# Interface mutations in an antibody Fv modelled against a Pseudomonas HEAT repeat protein

The starting design was an antibody Fv placed across the helices and adjoining loops of a HEAT repeat domain-containing protein from Pseudomonas. All structures and binding outcomes described here were computed by a predictive model, and none was measured experimentally.

Target sequence, possibly a single domain: MDANNPALDALIKVLKDKNEDPEVRVGAAVGLGHAGGPKALEALQAVLIHFSSSPAEIRAATAIAIGQLIGRETGDVTAAPRTQE

Starting design: VH: EVQLQESGPSLVKPSQTLSLTCSVTGDSVTSKHWSWIRKFPGNKLEYMGYISKTGSALYHPSLKSRISITRDTSKNQYYLQLNSVTTEDTATYYCASERLDVWGAGTTVTVSS VL: DIVLTQSPATLSVTPGDSVSLSCRASQSVDFFLHWYQQKSHESPRLLIKYANELQSGIPSRFSGSGSGTDFTLSINSVETEDFGMYFCQQSQAELYTFGGGTKLEIK

Computed backbone of the complex, before any changes:
């Protein structure tokens, strides 16, 4: 579906880099939530499922990013013309 | 340049505790996550766990009741302790950097009567 | 655990042959799949990281491909120093797992 995106891959690598500064990892999670798409979603979900030892701030940022990503994509699907008031 | 060197006994009796040391040079034991891996006879590799930059650890679920990974920041070393060993714990034990791009030479431990 | 299944278990080849080694994951590991070589009496050596990135110092006859669940390590024109064990390893999860290995041996 999506073409390879080196910038997206770089964010995913940063998110999962246990040796990276937590604030930078939070930024990667936020960036992935904004970028969207199935690859970003898979990476964010993997952190919650497979990185349960991550600091709370990383897990929280990841959960928020997933919510934003899903909400935007759901909103895009349901963003049919709305009735004007 | 980061270098890792394992040390400890080559022979341990069943039911005893296996204790190994990894000496880290060229980096601080507190700057990164550090791992223990073992290779069984028959070439099966098992990731045993890591110690984090802050000193907490993650363990393989099958080992969780018997394993401890700790460190001594003043000696720049981290340690593996495996309790209640059996012959099935006979393996070559490696320490490695978290990304598994730097490995120690390995130390072979035989568990036998 | 994410299970990695390598095939074949053994490859017997003549130097100069080109070969491909397979690694299949029980669930998606995205591009978080790495390849190692281990020769007798040596520690594992990282060859390929993130499915297709050649590690510094590794000869260009090694290459990796795949994503998700199916991955391949290719060696173009096997040399005598290439014989040994090859392992895949995933870092999609914080609990890393390894494949069972493929032995590359001289025919």
């Amino acid at each position: 579906m999506d073409a390879n995106n080196p910038a997206l891959d770089a964010l995913i690598k940063v998110l999962k880099d246990k040796n990276e500064d937590p604030e930078v990892r939070v930024g990667a999670a936020v960036g992935l939530g904004h970028a969207g798409g199935p690859k970003a979603l898979e990476a964010l979900q993997a952190v919650l499922i497979h990185f349960s030892s991550s600091p709370a701030e990383i897990r929280a940022a990841t959960a928020i990013a997933i919510g934003q990503l899903i909400g935007r994509e759901t909103g895009d699907v349901t963003a049919a013309p709305r009735t004007q008031e | 340049e980061v270098q890792l060197q394992e040390s400890g006994p080559s022979l341990v009796k069943p039911s005893q505790t296996l204790s190994l040391t990894c000496s880290v040079t060229g980096d601080s034991v507190t700057s990164k996550h550090w791992s223990w891996i073992r290779k069984f006879p028959g070439n099966k590799l098992e990731y045993m766990g890591y110690i984090s930059k802050t000193g907490s650890a993650l363990y393989h679920p099958s080992l969780k009741s018997r394993i401890s990974i700790t460190r001594d920041t003043s000696k720049n070393q981290y340690y593996l302790q495996l309790n209640s060993v059996t012959t099935e714990d006979t393996a070559t034990y490696y320490c490695a950097s978290e990304r598994l791009d730097v490995w120690g030479a390995g130390t072979t431990v035989t568990v036998s009567s | 655990d994410i299970v990695l299944t390598q095939s074949p278990a053994t490859l017997s080849v003549t130097p100069g042959d080109s070969v491909s080694l397979s690694c299949r994951a029980s669930q998606s590991v995205d591009f978080f799949l790495h390849w190692y070589q281990q020769k007798s009496h040596e520690s594992p050596r990282l060859l390929i990281k993130y499915a297709n990135e050649l590690q510094s110092g590794i000869p260009s006859r090694f290459s990796g491909s795949g994503s998700g669940t199916d991955f391949t390590l290719s060696i173009n024109s096997v040399e005598t120093e290439d014989f040994g064990m090859y392992f895949c390893q995933q870092s999609q999860a914080e609990l890393y797992t390894f494949g069972g290995g493929t032995k590359l041996e001289i025919k």

Numbering runs sequentially along each chain, without an antibody scheme. Binder residues are marked VH or VL, and unmarked residues belong to the target.

VH met the loop containing Asp17, Lys18 and Asn19. VL laid aromatic side chains against the helix bearing Ile12, Lys13 and Lys16, while its CDR-L3 reached His50, Phe51 and Ser53. Each mutant was made from and compared with the working design, the best-ranked sequence up to that point.

## VL A93Q + E94W

VL A93Q + E94W was predicted to diminish binding sharply. VL Ala93 had rested against His50, and VL Glu94 had hydrogen-bonded to His50 and Ser53 while touching Phe51. The mutant could not be placed reliably. Two larger side chains may have crowded this segment, but their effects were not separated.

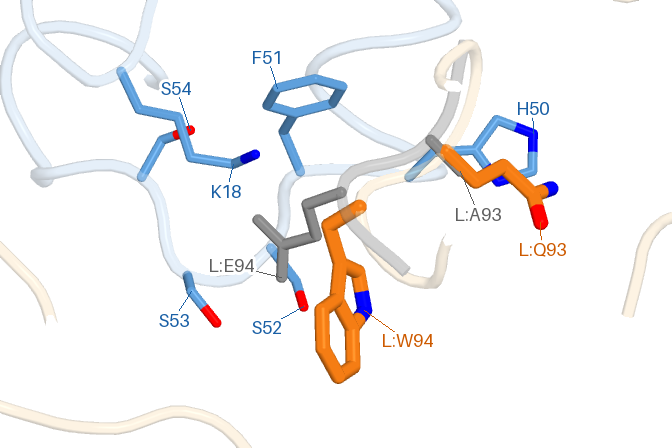
VL A93Q + E94W overlaid on the earlier pose, with old side chains in gray, new ones in orange and target residues, including His50, Phe51 and Ser53, in blue. In every panel, a dashed line is a polar contact in that particular model; the description keeps to bonds found in a majority of the models.

## VL S28N + E94R

Predicted binding was much weaker for VL S28N + E94R. The hydrogen bond from VL Ser28 to Glu42 disappeared, and the asparagine found no stable partner. VL Arg94 contacted Lys18 and Asn19 instead of the His50 segment. The shifted pose gained salt bridges to Lys16, Glu20 and Asp21, which apparently did not offset losses that included VH His33 packing against Lys18.

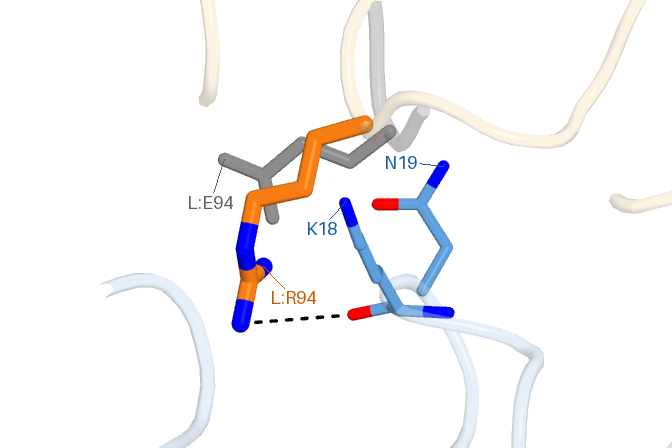
VL E94R beside Lys18 and Asn19, with the old binder overlaid on the new pose.

## VH Y50S + VL Y96F

The VH Y50S + VL Y96F mutant ranked far worse. Both tyrosines had engaged Lys18, VH Tyr50 by packing and VL Tyr96 through a hydrogen bond. No dependable pose emerged. Serine lacks the ring and phenylalanine the hydroxyl, so either mutation could have disrupted the site around this lysine.

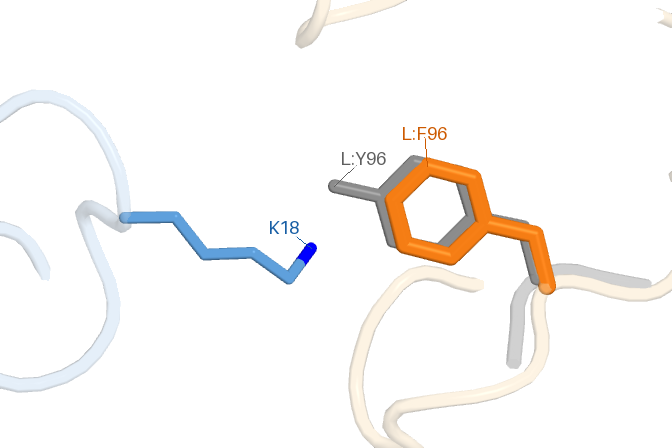
VL Y96F next to Lys18, overlaid on the earlier pose.

## VL F32Y

VL F32Y was predicted to be highly damaging. VL Phe32 had lain against Ile12, Lys13 and Lys16, whereas the mutant's placement was uncertain. Tyrosine adds only a hydroxyl, which suggests that this patch offered the group too little room or no hydrogen-bonding partner.

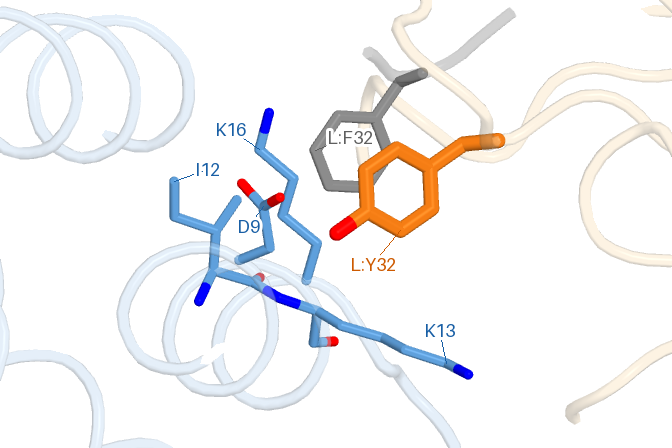
VL F32Y with Asp9, Ile12, Lys13 and Lys16.

## VL F32W

With VL F32W, predicted binding was far weaker. The packing of the phenylalanine against the helix gave way to a poorly defined complex. Together with the tyrosine result, this pointed to a close fit that did not accept a larger aromatic side chain.

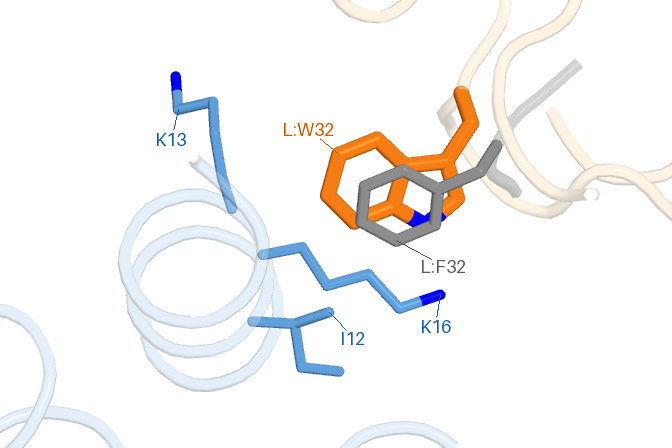
VL F32W with Ile12, Lys13 and Lys16.

## VL E94R

On its own, VL E94R ranked worse. The glutamate's hydrogen bonds to His50 and Ser53 were replaced by arginine contacts with Lys18 and Asn19 in a different pose. This mutation was therefore enough to move the Fv. The penalty was smaller than with VL S28N included, suggesting that VL Ser28 made a contribution of its own.

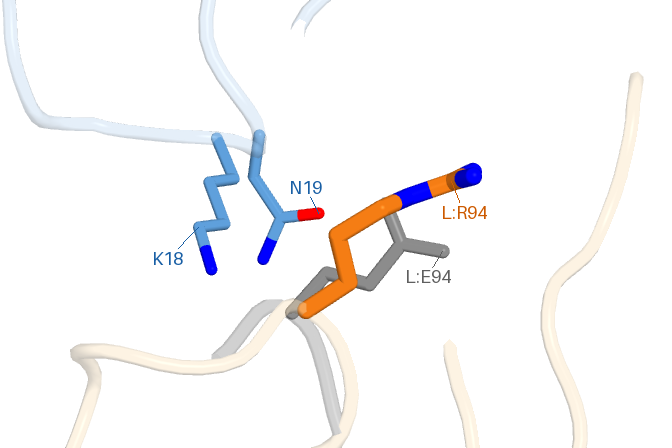
VL E94R near Lys18 and Asn19, with the old binder superposed on the new pose.

## VH S31W + VL E94R

VH S31W + VL E94R was predicted to diminish binding. VH Ser31 had only grazed Asn19, and the tryptophan made no consistent target contact despite its size. VL Arg94 again met Lys18 and Asn19 in a shifted pose. The resemblance to the single mutant implicated mainly the arginine.

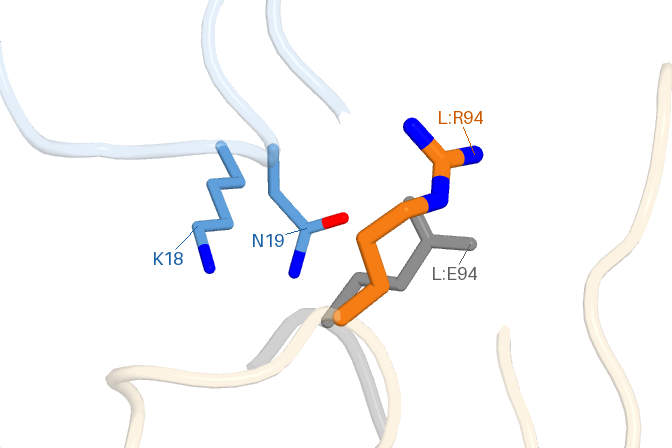
VL E94R with Lys18 and Asn19, the old binder aligned to the new pose.

## VH Y50F + VL E94G

Combining VH Y50F + VL E94G gave much weaker predicted binding. The mutations removed a hydroxyl from the ring beside Lys18 and the entire side chain that had bonded to Ser53. New contacts could not be assigned with confidence. Glycine may also have loosened CDR-L3, although neither mutation was examined alone.

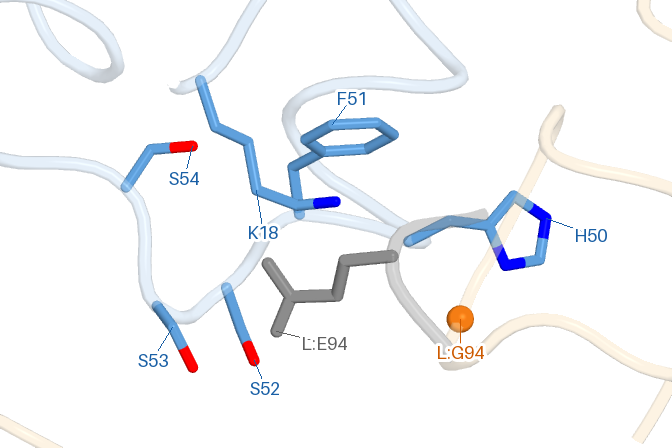
VL E94G overlaid on the earlier pose, near Lys18 and the stretch from His50 to Ser54.

## VL Y50R

VL Y50R ranked far worse than the working design. VL Tyr50 had packed against Lys13, and the mutant had no well-supported pose. An aromatic ring can cover the hydrocarbon part of a lysine, whereas arginine probably brought an unfavorable positive charge close to it.

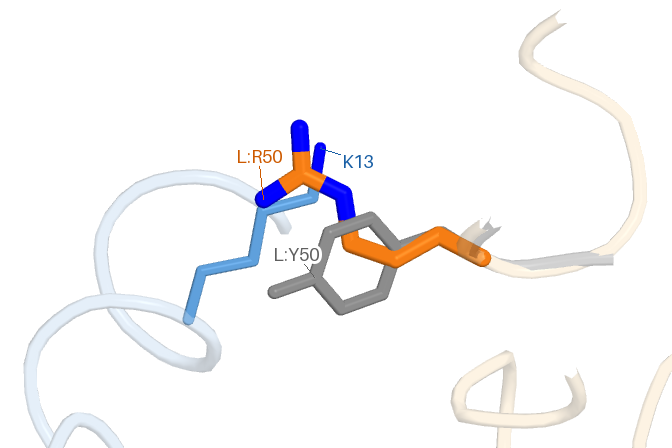
VL Y50R beside Lys13, overlaid on the earlier pose.

## VH L58P + VL Y50E

The pair VH L58P + VL Y50E was predicted to be severely damaging. VH Leu58 had made only glancing contact with Ser53, but proline could have distorted the binder's backbone. Glutamate might in principle have paired with Lys13 in place of the tyrosine ring, yet no reliable complex supported that. The cause could not be assigned to either mutation.

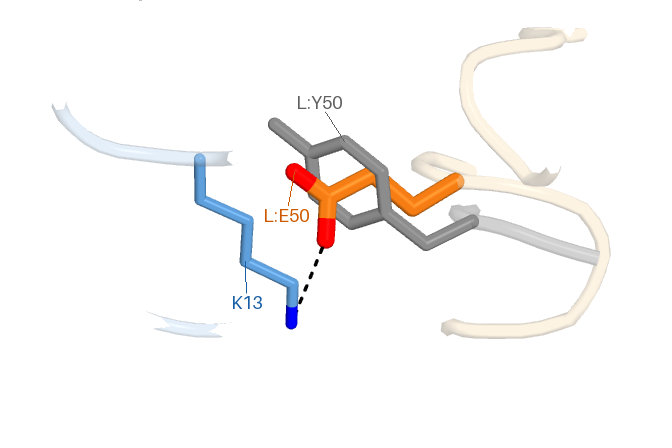
VL Y50E and target Lys13.

## VL Q92K

Predicted binding became much weaker with VL Q92K. VL Gln92 had hydrogen-bonded to Lys16 through both backbone and side chain, and the mutant's orientation was unresolved. Lysine lacks the amide oxygen that can accept such a bond and would be expected to repel Lys16.

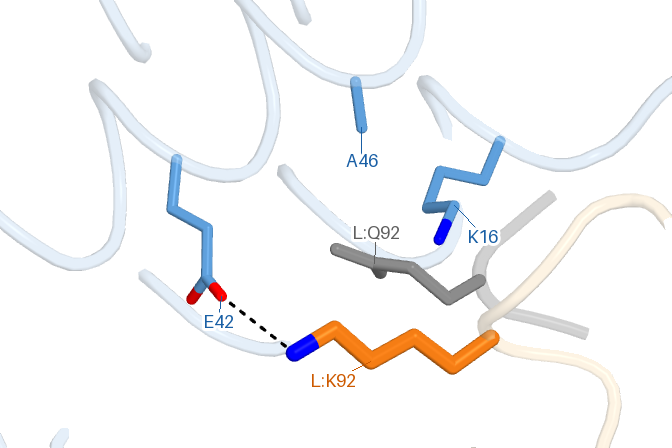
VL Q92K with Lys16, Glu42 and Ala46.

## VL Y50V

VL Y50V was predicted to diminish binding greatly. The ring against Lys13 was removed, and the Fv could not be positioned with confidence. Because neutral valine also fared badly, loss of the broad tyrosine side chain was a plausible explanation shared by all the replacements here.

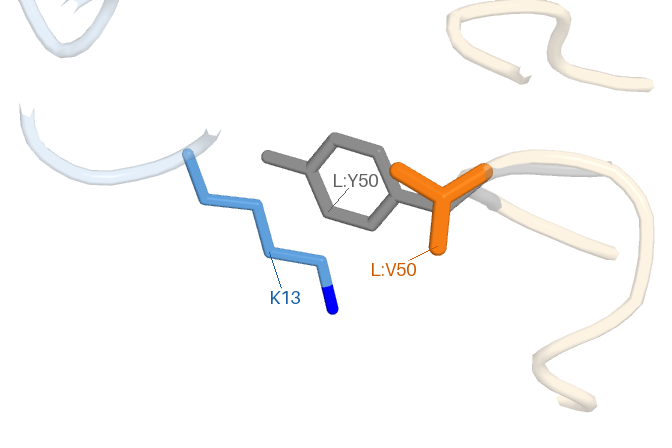
VL Y50V near Lys13, superposed on the earlier pose.

## VH H33W + VL F32Q

VH H33W + VL F32Q ranked much worse. VH His33 had packed against Lys18 and hydrogen-bonded to Asn19, while VL Phe32 had covered the helix around Ile12. The mutant yielded no trustworthy pose. Tryptophan may have crowded the loop, or glutamine may have been a poor substitute for a flat nonpolar ring.

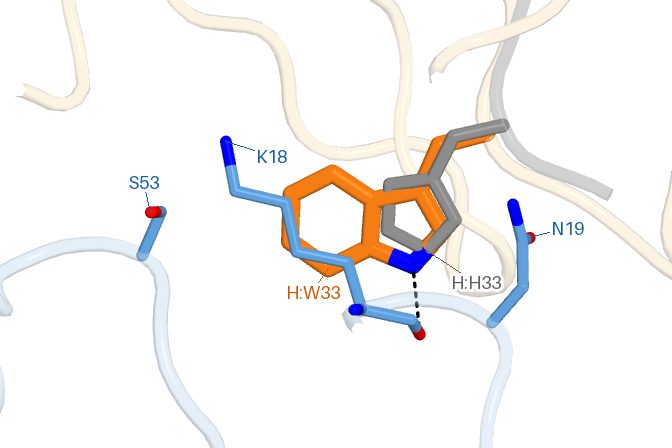
VH H33W with Lys18, Asn19 and Ser53.

## VL D30Y + S91Y

For VL D30Y + S91Y, predicted binding was weaker. VL Asp30 had sat near the similarly charged Glu42, and its replacement packed against and hydrogen-bonded to that residue. VL Ser91 had scarcely reached Lys16 and Phe51, whereas VL Tyr91 packed against both and hydrogen-bonded to Lys16. These seemingly favorable contacts did not explain the outcome.

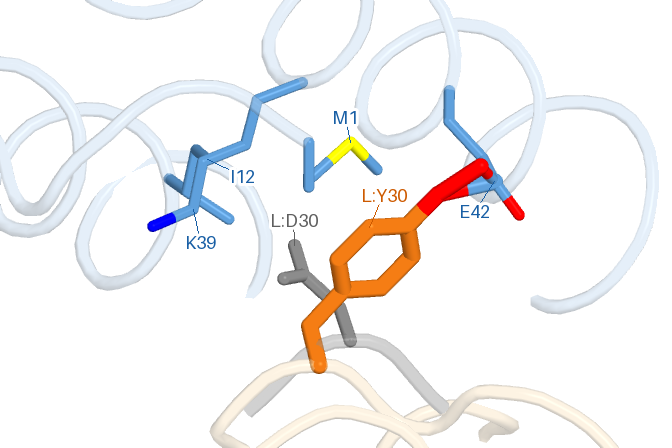
VL D30Y with Met1, Ile12, Lys39 and Glu42.

## VH E98D + VL A93S

VH E98D + VL A93S was predicted to boost binding greatly, and both mutations entered the working design. VH Glu98 had formed a salt bridge with Lys18. The shorter VH Asp98 instead packed against and hydrogen-bonded to Asn19, despite lying near the negative charge of Asp17. VL Ser93 retained the alanine's contact with His50. Aspartate may have fitted the target loop better, but without single mutants neither change could be credited.

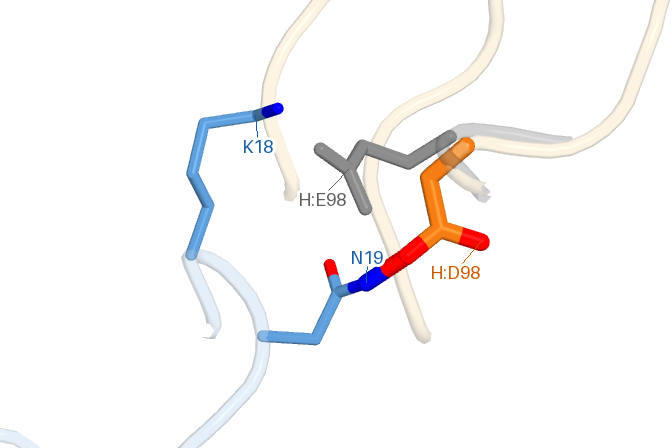
VH E98D with Lys18 and Asn19.

## VL S91N

VL S91N ranked far worse than the updated working design. Serine and asparagine alike only brushed Phe51. Elsewhere, VH His33 and VH Asp98 each lost a hydrogen bond to Asn19, and VL Phe32 lost contact with Lys13. The larger side chain may have disturbed neighboring loops, a reading also compatible with the earlier mutant containing VL Tyr91.

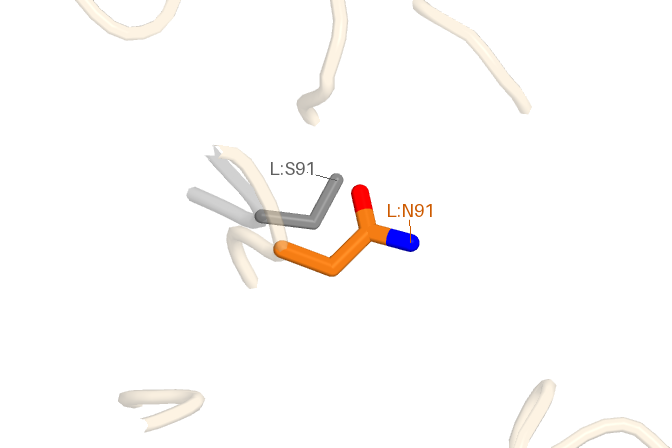
VL S91N, with no target residue near enough to be drawn.

## VL E94Y

VL E94Y was predicted to be very damaging. The glutamate had still been hydrogen-bonding to Ser53 and lying against His50 and Phe51, whereas tyrosine gave no convincing pose. Like tryptophan, arginine and glycine, it lacks the carboxylate that probably suited the hydroxyl and backbone of Ser53.

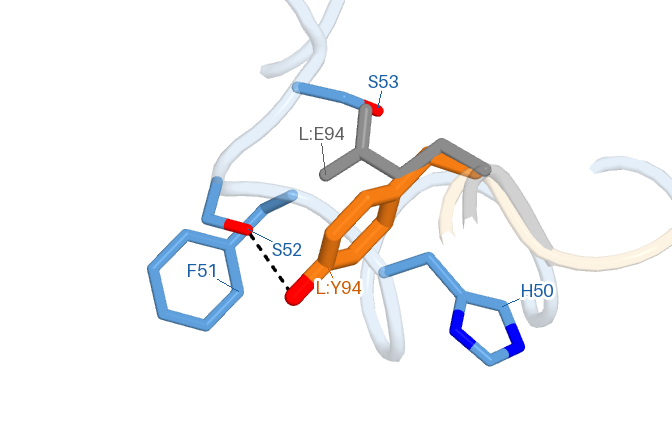
VL E94Y with His50, Phe51, Ser52 and Ser53.

## VL Q92N

Predicted binding was stronger with VL Q92N, which was kept in the working design. Asparagine preserved the glutamine's hydrogen bond to Lys16 with a side chain one methylene shorter. VL Glu94 exchanged packing against His50 for packing against Ser53, and VH Tyr50 lost a hydrogen bond to Ser53. A more compact amide may have improved the fit, although these mixed changes offered no clear explanation.

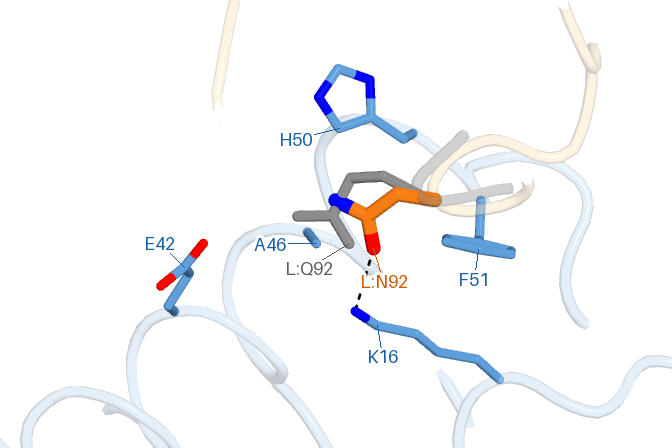
VL Q92N with Lys16, Glu42, Ala46, His50 and Phe51.

## VH E98D + VL A93S + VL Q92N and the target's preferences

The best design overall carried VH E98D + VL A93S + VL Q92N. It ranked far better than the starting design, and its interface was predicted with confidence.

Final design: VH: EVQLQESGPSLVKPSQTLSLTCSVTGDSVTSKHWSWIRKFPGNKLEYMGYISKTGSALYHPSLKSRISITRDTSKNQYYLQLNSVTTEDTATYYCASDRLDVWGAGTTVTVSS VL: DIVLTQSPATLSVTPGDSVSLSCRASQSVDFFLHWYQQKSHESPRLLIKYANELQSGIPSRFSGSGSGTDFTLSINSVETEDFGMYFCQQSNSELYTFGGGTKLEIK

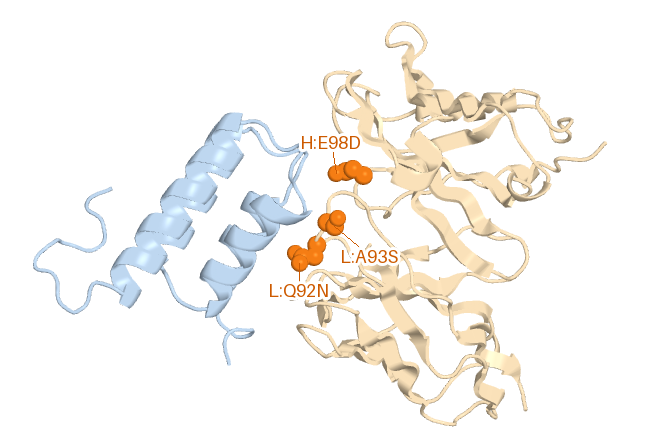
The final complex, with the target in pale blue, the binder in pale orange and side chains that differ from the start as orange spheres.

On the helix from Ile12 to Lys16, the predictions favored aromatic packing of a particular shape: phenylalanine at VL 32 and tyrosine at VL 50. Lys16 was best served by a neutral amide at VL 92, preferably asparagine. The packing of VL Phe31 and the salt bridges from VL Glu53 to Lys13 and VH Arg99 to Asp17 persisted, but those positions were never varied.

At the loops, the predictions favored glutamate at VL 94 to hydrogen-bond with Ser53, and aspartate at VH 98, facing Asn19, in combination with serine at VL 93. They also supported keeping VH His33, VH Tyr50 and VL Tyr96 around Lys18, and VL Ser28 beside Glu42, although these were changed only in double mutants.

The predictions disfavored positive charge facing Lys13 or Lys16, larger side chains at VL 32 or VL 91, and every tested replacement of VL Tyr50 or VL Glu94. Extra contacts did not by themselves improve predicted binding, and the gains came from conservative changes that left short polar side chains at the interface.